# Seminar notes: a minibinder for a retroviral-like aspartic protease

Our target was a retroviral-like aspartic protease from an unclassified Nitrospira, possibly one domain of a longer protein. Its sequence was:
Target: MPSKYTKEPVFAFTASGQGLLRELVNEVVVSEAFDIKIRQTPPPEKTKTYRAIWDTGATNTCITPKVVADLNLFPSGKTTISGVTSKEEVFTYFISLGLPNKAGFPTIRVVEAKNIQGADVLIGMDVINMGDLAISNFNNQTVFSFRMPSIEKIDFAEQIKQIVSENSEKPISSRQERNRKKREKREKRKKS

The binder was a 91-residue minibinder, and we began from this design:
Starting design: MKKEVIVPSKDGKMRITLIKNEKGNILTVKFYRYADDEEPSSSLTTQIGPDELLNEISILFILGLARRSYGVSEKELRKLRKALKKFIKER

In silico complex, binder last:
């Protein structure tokens, strides 16, 4: 189970890039694993930041050999992963993984991956399952947000069903949606 | 509360805009690849709080992005770190 760095009930971050993104990325902080009973956060001087890619197709969170070397990590064991054509044994490690939402995993078992395209951490479903991940591409800008813990079911099909029912009863169908788009367009064009 | 910082980067000079909500518990950081850009090339919005050690961890994410995506030197990262700490504590 992930542990929180603070007592706040829900931790969230939102990140965006320029235009549509081909991958969801953000910086994460990594150190060797630590015991939350002994300390509340990893020491900053023993912590490094890495580019992380979010991948819902990955069961396990992964790190590259660069992370292992940088942090002098010692293997915690081996596990078998299945590729498209073969099975292979890979080393596992215990690390501390910090996310921008002040939430972190003082201890998480990760798998070593030889290469993570353009990144050193791959965030898999083991992490994603701890919260709610949302992605939108409104007005050709990818925005993604993650929060921990999970606090609600998100069901776009149910939302659309409700919208269709309301529009059938009231022909003024999208004034609020047009106003939202105007606000987002205005914000997108502002210097900030 | 808003503050802008111009930072030397691999691409010349970038602009980093720091925005804190009225309660002081939400920080938005916008990164502009060139100081004159109208739109940010990346943005991060996250919670901050009274615990200075946890805010320090949040600062590490911002510095990591500046280093990796914008090529900000370690010297300039130290200056940015000080500016971030000061801004987070200001009212």
């Amino acid at each position: 189970m992930p542990s929180k760095y603070t007592k706040e009930p829900v931790f969230a971050f939102t990140a965006s890039g320029q235009g549509l993104l081909r991958e969801l990325v953000n910086e994460v902080v990594v150190s060797e694993a630590f015991d939350i009973k002994i300390r509340q956060t990893p020491p900053p001087e023993k912590t490094k930041t890495y580019r992380a890619i979010w991948d819902t197709g990955a069961t396990n969170t992964c790190i590259t050999p660069k992370v292992v070397a940088d942090l002098n990590l010692f293997p915690s064991g081996k596990t078998t992963i299945s590729g498209v054509t073969s099975k292979e044994e890979v080393f596992t490690y215990f690390i501390s993984l910090g996310l921008p939402n002040k939430a972190g995993f003082p201890t998480i078992r990760v798998v070593e991956a030889k290469n993570i395209q353009g990144a050193d951490v791959l965030i898999g479903m083991d992490v994603i399952n701890m919260g709610d991940l949302a992605i939108s591409n409104f007005n050709n800008q990818t925005v993604f947000s993650f929060r921990m813990p999970s606090i609600e079911k998100i069901d776009f099909a149910e939302q659309i069903k409700q919208i269709v029912s309301e529009n059938s009863e009231k022909p003024i169908s999208s004034r609020q949606e047009r106003n939202r788009k105007k606000r987002e367009k205005r914000e997108k064009r502002k210097k900030s | 509360m808003k503050k802008e910082v111009i930072v030397p980067s691999k691409d010349g000079k970038m602009r980093i805009t720091l925005i804190k909500n009225e309660k002081g518990n939400i920080l938005t950081v916008k990164f502009y690849r060139y100081a004159d850009d109208e739109e940010p090339s990346s943005s991060l919005t996250t919670q901050i709080g009274p615990d200075e050690l946890l805010n320090e961890i949040s600062i590490l994410f911002i510095l990591g992005l500046a280093r990796r995506s914008y090529g900000v030197s370690e010297k300039e990262l130290r200056k940015l770190r000080k500016a971030l700490k000061k801004f987070i504590k200001e009212r």

Everything here, structures and rankings alike, came from a structure prediction model; nothing was measured in an assay.

In the starting model, the binder sat on the target through two elements. Its fourth strand, residues 41 to 47, ran beside target residues 12 to 18, with the backbones of Ser41, Ser43 and Thr45 hydrogen-bonding to target Gln18, Ser16 and Thr14. Its first helix lay across a mostly nonpolar patch, where binder Phe61 met target Val28, Val29, Gly98, Leu99 and Pro100. Nearby, binder Asn55 reached target Lys102, and Arg68 lay against target Glu27 and Arg51.

Each mutant was built on the current lead, meaning the best design so far.

1. With p.Glu56Met, the binder likely ranked far below the current lead, which stayed as it was. Glu56, on the helix, had only grazed target Pro44. With Met56, the model no longer settled on a reliable bound pose. So slight a contact doesn't explain so large a drop.

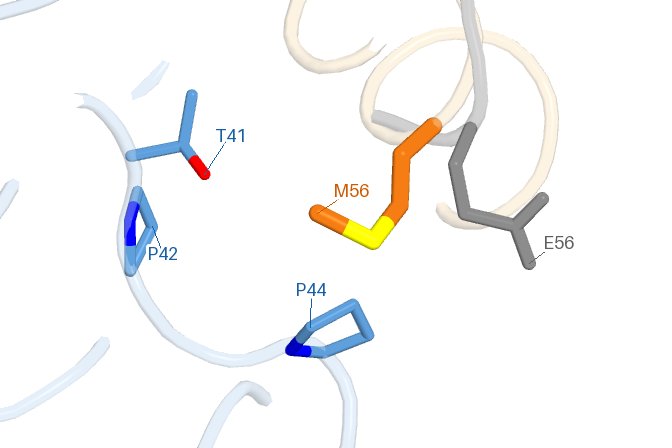
Close-up of p.Glu56Met near target Thr41, Pro42 and Pro44, laid onto the earlier design's pose, with the old side chain gray, the new one orange and the target's residues blue. Each close-up shows one of several predicted models, with close polar atoms joined by dashes; the description keeps to bonds found in a majority of the models.

2. The binder with p.Ser58Tyr was predicted to match the current lead, so Ser58 was kept. This helix residue had lightly touched target Lys102; Tyr58 lightly touched Pro100 instead. Elsewhere, binder Thr46 gained contacts with target Ala12 and Phe13. The larger aromatic ring probably added little because it found no substantial new surface.

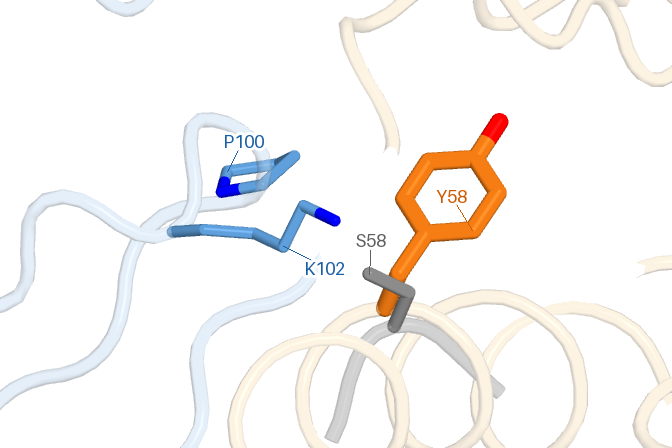
Close-up of p.Ser58Tyr near target Pro100 and Lys102.

3. Now, when it came to p.Tyr32Trp/p.Thr46Asp/p.Gln47Met/p.Phe61Tyr, predicted binding to the target got far worse, and none was carried forward. Tyr32 had no steady target contact. On strand 4, the side chain of Thr46 had bonded to the backbone of target Pro100, and that of Gln47 to the backbones of Val10 and Ala12. Phe61 had covered the nonpolar patch. The mutant gave no trustworthy pose. Tyr61's polar hydroxyl may have suited that patch poorly, but the four replacements can't be separated.

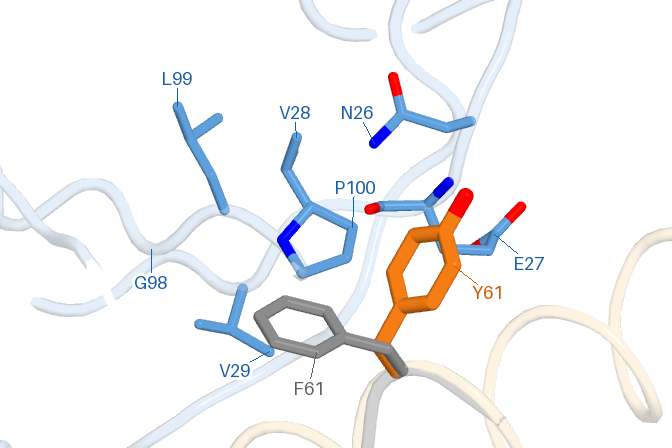
Close-up of p.Phe61Tyr near target Asn26, Glu27, Val28, Val29, Gly98, Leu99 and Pro100, laid onto the earlier design's pose.

4. With p.Leu54Ser, the binder likely ranked above the current lead, and Ser54 was carried forward. Leu54, near the start of the helix, had rested on target Thr41. Ser54 instead hydrogen-bonded to target Lys102, while binder Ile57 gained contact with Pro42. A small polar side chain probably suited a spot beside a charged lysine better than a greasy one did.

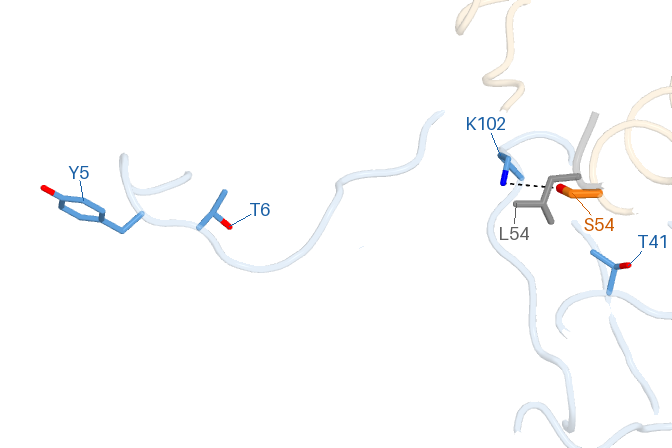
Close-up of p.Leu54Ser near target Tyr5, Thr6, Thr41 and Lys102.

5. The binder with p.Leu53Asp/p.Glu56Tyr/p.Phe61Trp/p.Leu65Arg was predicted to outbind the current lead by a wide margin, and all four helix replacements were carried forward. The binder also shifted on the target. Residue 53 moved from Pro44 to Thr41, and Tyr56 now covered Thr41 and Pro42, where Glu56 had done little. Trp61 left Val28, Val29, Gly98 and Leu99 for Phe13 and Asn26, kept Glu27 and Pro100, and bonded to Glu27's backbone. Arg65 formed a salt bridge with Glu27 and a hydrogen bond with Asn26. Tyr56's aromatic ring plausibly suited Pro42, but the four came together and none can take the credit.

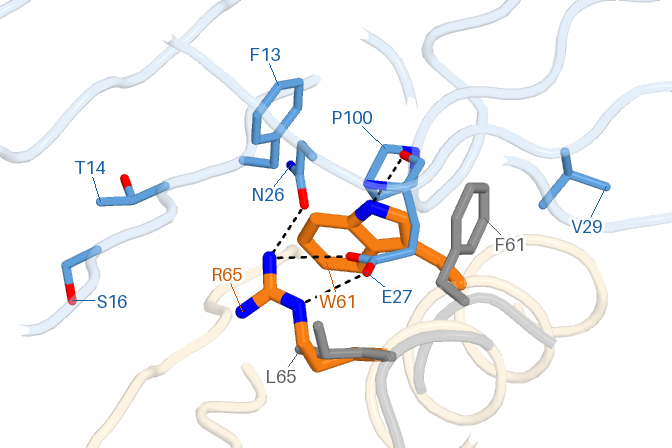
Close-up of p.Phe61Trp/p.Leu65Arg near target Phe13, Thr14, Ser16, Asn26, Glu27, Val29 and Pro100.

6. Now, when it came to p.Trp61Ile/p.Gly64Ala, predicted binding to the target got better, and both were carried forward. Ile61 gave up Trp61's contacts with Phe13 and Asn26 and its hydrogen bond, but recovered Val28, Val29 and Leu99. One helix turn along, Ala64 now rested on Glu27 and Thr49, which Gly64 had only brushed. Thr46 also regained its bond to Pro100's backbone. A compact, nonpolar isoleucine probably matched the valines and leucine well, though Ala64 may have contributed too.

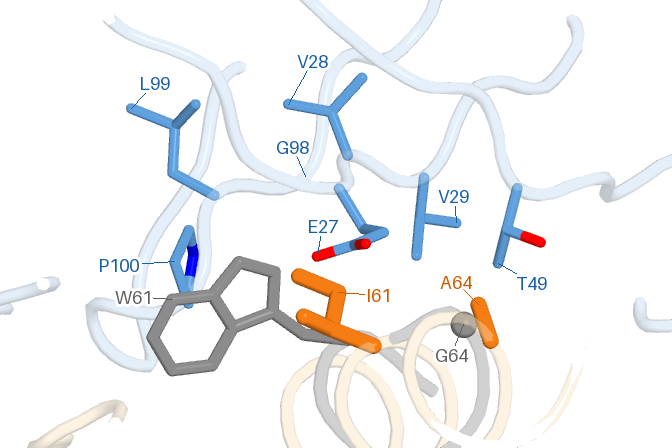
Close-up of p.Trp61Ile/p.Gly64Ala near target Glu27, Val28, Val29, Thr49, Gly98, Leu99 and Pro100.

7. With p.Ser41Asp/p.Thr46Gln, the binder likely ranked alongside the current lead, and neither was kept. Asp41 preserved the strand's backbone bond with Gln18. Gln46 lost the side-chain bond to Pro100's backbone but lay against Pro100 instead. That retained contact may be why little changed.

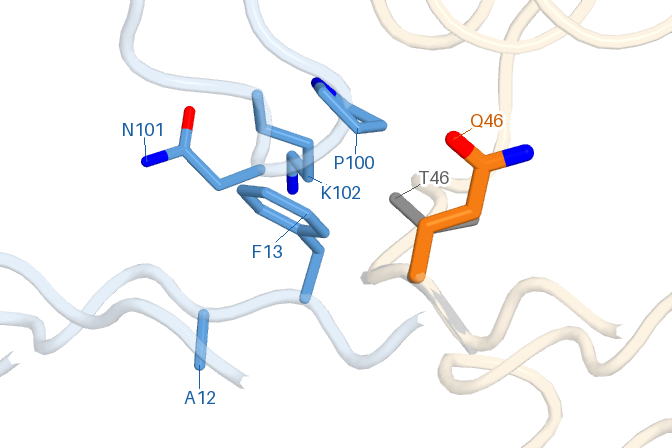
Close-up of p.Thr46Gln near target Ala12, Phe13, Pro100, Asn101 and Lys102.

8. The binder with p.Arg65Phe was predicted to match the current lead, so Arg65 stayed. Phe65 still lay against target Glu27 but could not form Arg65's salt bridge. Binder Arg68 made one with Glu27 instead. The inference is that the salt bridge at position 65 was worth little by itself.

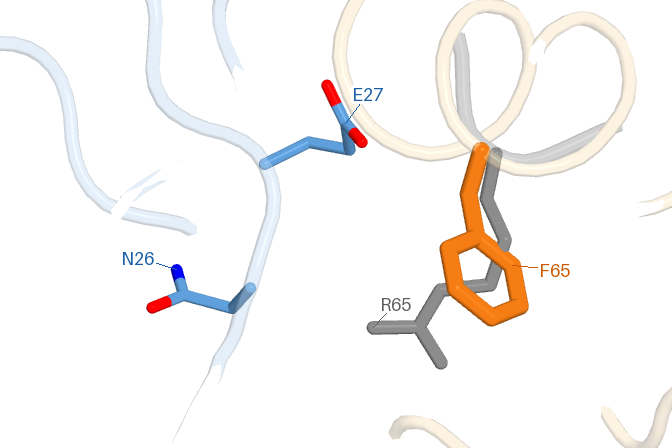
Close-up of p.Arg65Phe near target Asn26 and Glu27.

9. Now, when it came to p.Thr46Ala/p.Ser58Gln, predicted binding to the target got worse, and the current lead was unchanged. Ala46 lost the bond to Pro100's backbone and only skimmed that residue. Gln58, on the helix, gained contact with Pro100, yet Ile61 lost Val28. Alanine was probably too small and nonpolar to replace what Thr46 had done, although Gln58 could share the blame.

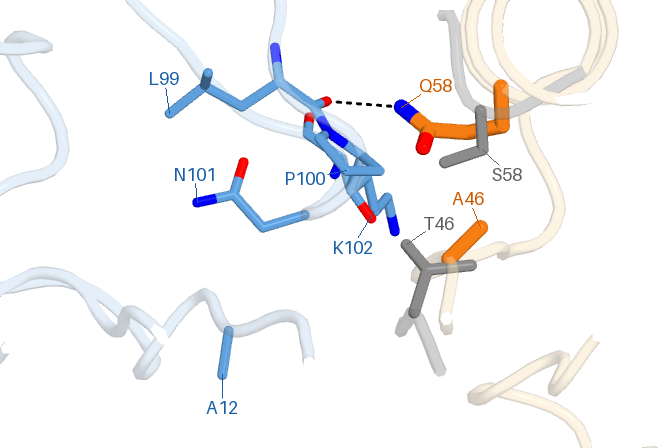
Close-up of p.Thr46Ala/p.Ser58Gln near target Ala12, Leu99, Pro100, Asn101 and Lys102.

10. With p.Arg68Asn, the binder likely ranked alongside the current lead, which kept Arg68. Arg68, late in the helix, had lain against target Arg51; Asn68 made no steady contact. Ile61 also lost Leu99, and Ala64 lost Glu27. Two arginines carry like charges, so giving up that pairing probably cost little.

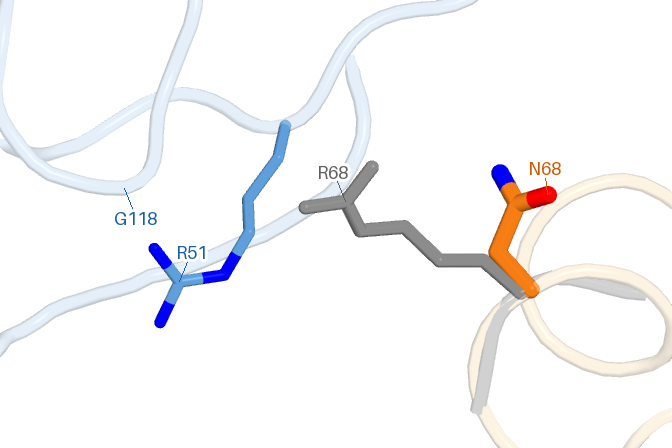
Close-up of p.Arg68Asn near target Arg51 and Gly118.

11. The binder with p.Gln47Leu/p.Arg65Thr/p.Arg68Asp/p.Ser69Glu was predicted to match the current lead, and none was adopted. Leu47 kept its contacts with Phe11 and Lys102 but lost the side-chain bonds to Val10 and Ala12. Thr65 merely grazed Glu27, while Asp68 and Glu69 brought negative charge close to it. In return, Glu69 formed a salt bridge with target Arg51, and binder Arg67 bonded to Thr49. Those gains may have offset the losses.

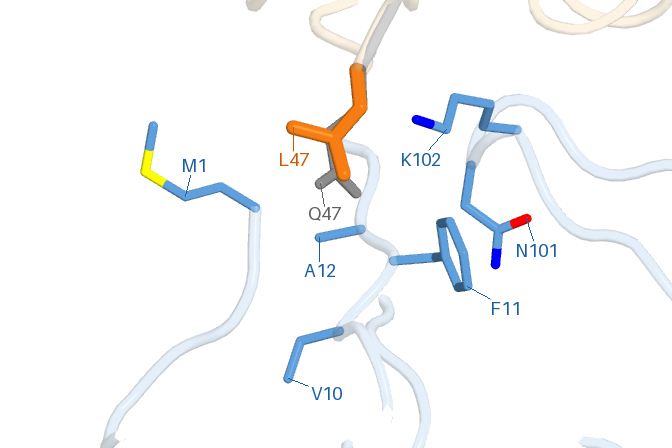
Close-up of p.Gln47Leu near target Met1, Val10, Phe11, Ala12, Asn101 and Lys102.

12. Now, when it came to p.Ser43Gly/p.Leu44Ile/p.Arg65Thr/p.Arg68Tyr, predicted binding to the target got far worse, and the current lead stood. Ser43 had paired with Ser16 through both backbone and side chain, Leu44 had covered Pro100, Arg65 had bridged to Glu27, and Arg68 had met Arg51. No dependable pose emerged from the model. Glycine's flexibility may have disturbed the strand, but the replacements were not tested apart.

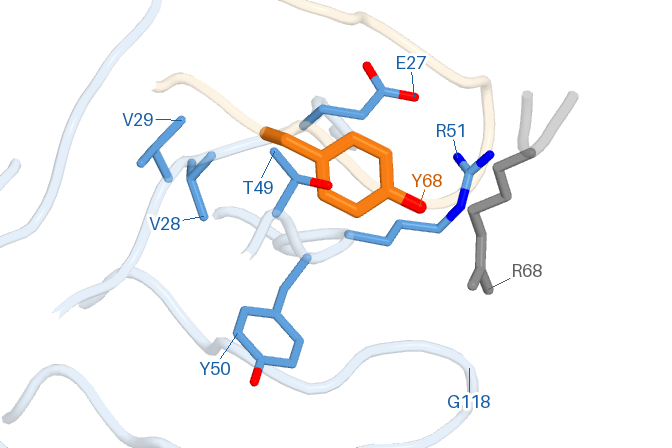
Close-up of p.Arg68Tyr near target Glu27, Val28, Val29, Thr49, Tyr50, Arg51 and Gly118, laid onto the earlier design's pose.

13. With p.Arg65Leu/p.Arg68Glu, the binder likely ranked alongside the current lead, and both arginines were retained. Leu65 and Glu68 each made only slight contact with Glu27, and the salt bridge was gone. Binder Arg67 gained a bond to Thr49. Again, the charge pairing with Glu27 seemed dispensable.

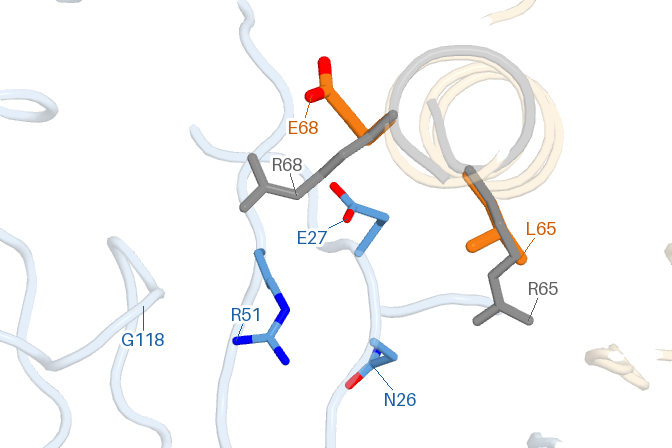
Close-up of p.Arg65Leu/p.Arg68Glu near target Asn26, Glu27, Arg51 and Gly118.

14. The binder with p.Ser43Thr was predicted to match the current lead, so Ser43 remained. Thr43 kept the backbone bond to target Ser16 but lost the side-chain one. The backbone pairing was probably the more important of the two.

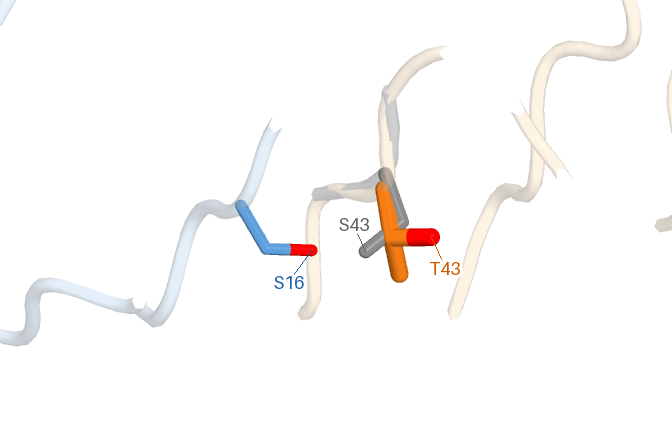
Close-up of p.Ser43Thr near target Ser16.

15. Now, when it came to p.Ser42Lys/p.Leu44Tyr/p.Thr45Val/p.Arg65His, predicted binding to the target stayed where it was, and none was carried forward. Lys42 reached Val25's backbone. Tyr44 left Pro100 for Ala15 and Asn26 and bonded to Glu27. Val45 kept its backbone bond to Thr14, and His65 still bonded to Glu27. The contacts don't explain why these apparent gains brought no improvement.

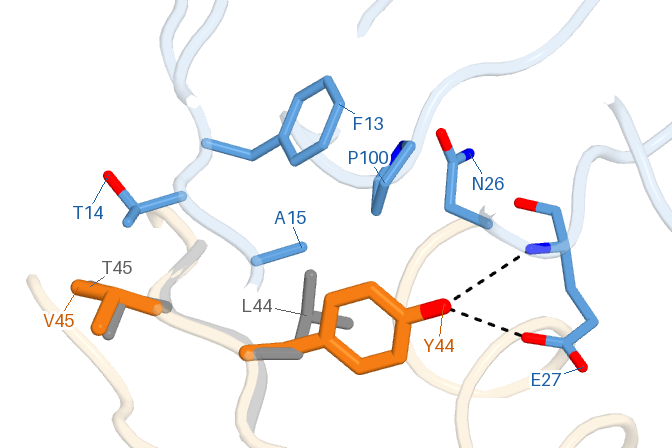
Close-up of p.Leu44Tyr/p.Thr45Val near target Phe13, Thr14, Ala15, Asn26, Glu27 and Pro100.

16. With p.Ser42Asp/p.Gly49Pro/p.Ile57Arg/p.Arg68Val, the binder likely ranked below the current lead, and all four were set aside. Asp42 touched Ser16 and Gly17 as lightly as before, and Pro49, in a loop, gained Lys102. Arg57 bonded to the backbones of Lys102 and Ala103 but lost Pro42, and Val68 made no steady contact. Ile61 also lost Val28 and Leu99. A charged arginine probably suited Ile57's nonpolar surroundings less well, though the cause can't be isolated.

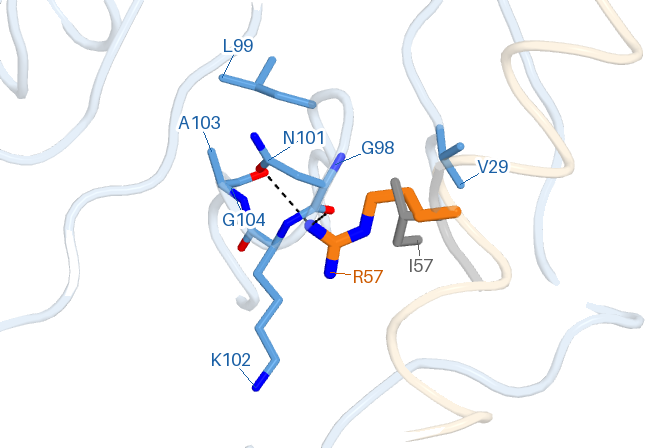
Close-up of p.Ile57Arg near target Val29, Gly98, Leu99, Asn101, Lys102, Ala103 and Gly104.

That left the sixth mutant as the best design overall, predicted to bind far better than the start. It carried p.Leu53Asp/p.Leu54Ser/p.Glu56Tyr/p.Phe61Ile/p.Gly64Ala/p.Leu65Arg relative to the starting sequence.
Final design: MKKEVIVPSKDGKMRITLIKNEKGNILTVKFYRYADDEEPSSSLTTQIGPDEDSNYISILIILARARRSYGVSEKELRKLRKALKKFIKER

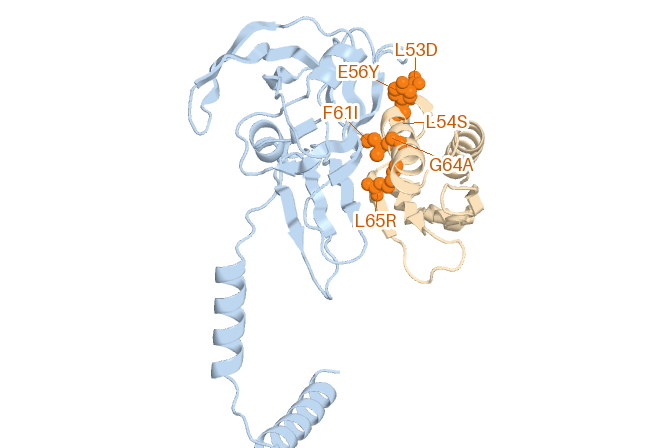
The whole final complex, with the target pale blue, the binder pale orange and the side chains that differ from the start shown as orange spheres.

So what did this target want from a binder? The predictions favored a strand whose backbone at 41, 43 and 45 paired with target residues 14 to 18. Serine or threonine served at 43; glycine appeared only in a failed combination. Position 46 favored a side chain that could hold on to Pro100, as threonine or glutamine did, while alanine looked risky.

On the helix, the predictions favored nonpolar side chains at 57 and 61, facing Val29 and its neighbors, with isoleucine at both in the best design. Tyrosine at 56 covered Thr41 and Pro42, and alanine at 64 added a small contact, but both arrived alongside other replacements. Serine at 54 had the clearest support, having improved the prediction alone, although its bond to Lys102 was absent from the final model.

Positions 65 and 68 tolerated several changes, so a salt bridge to Glu27 looked optional. The main things to avoid were methionine at 56, which lost the pose by itself, and, more tentatively, charge at 57.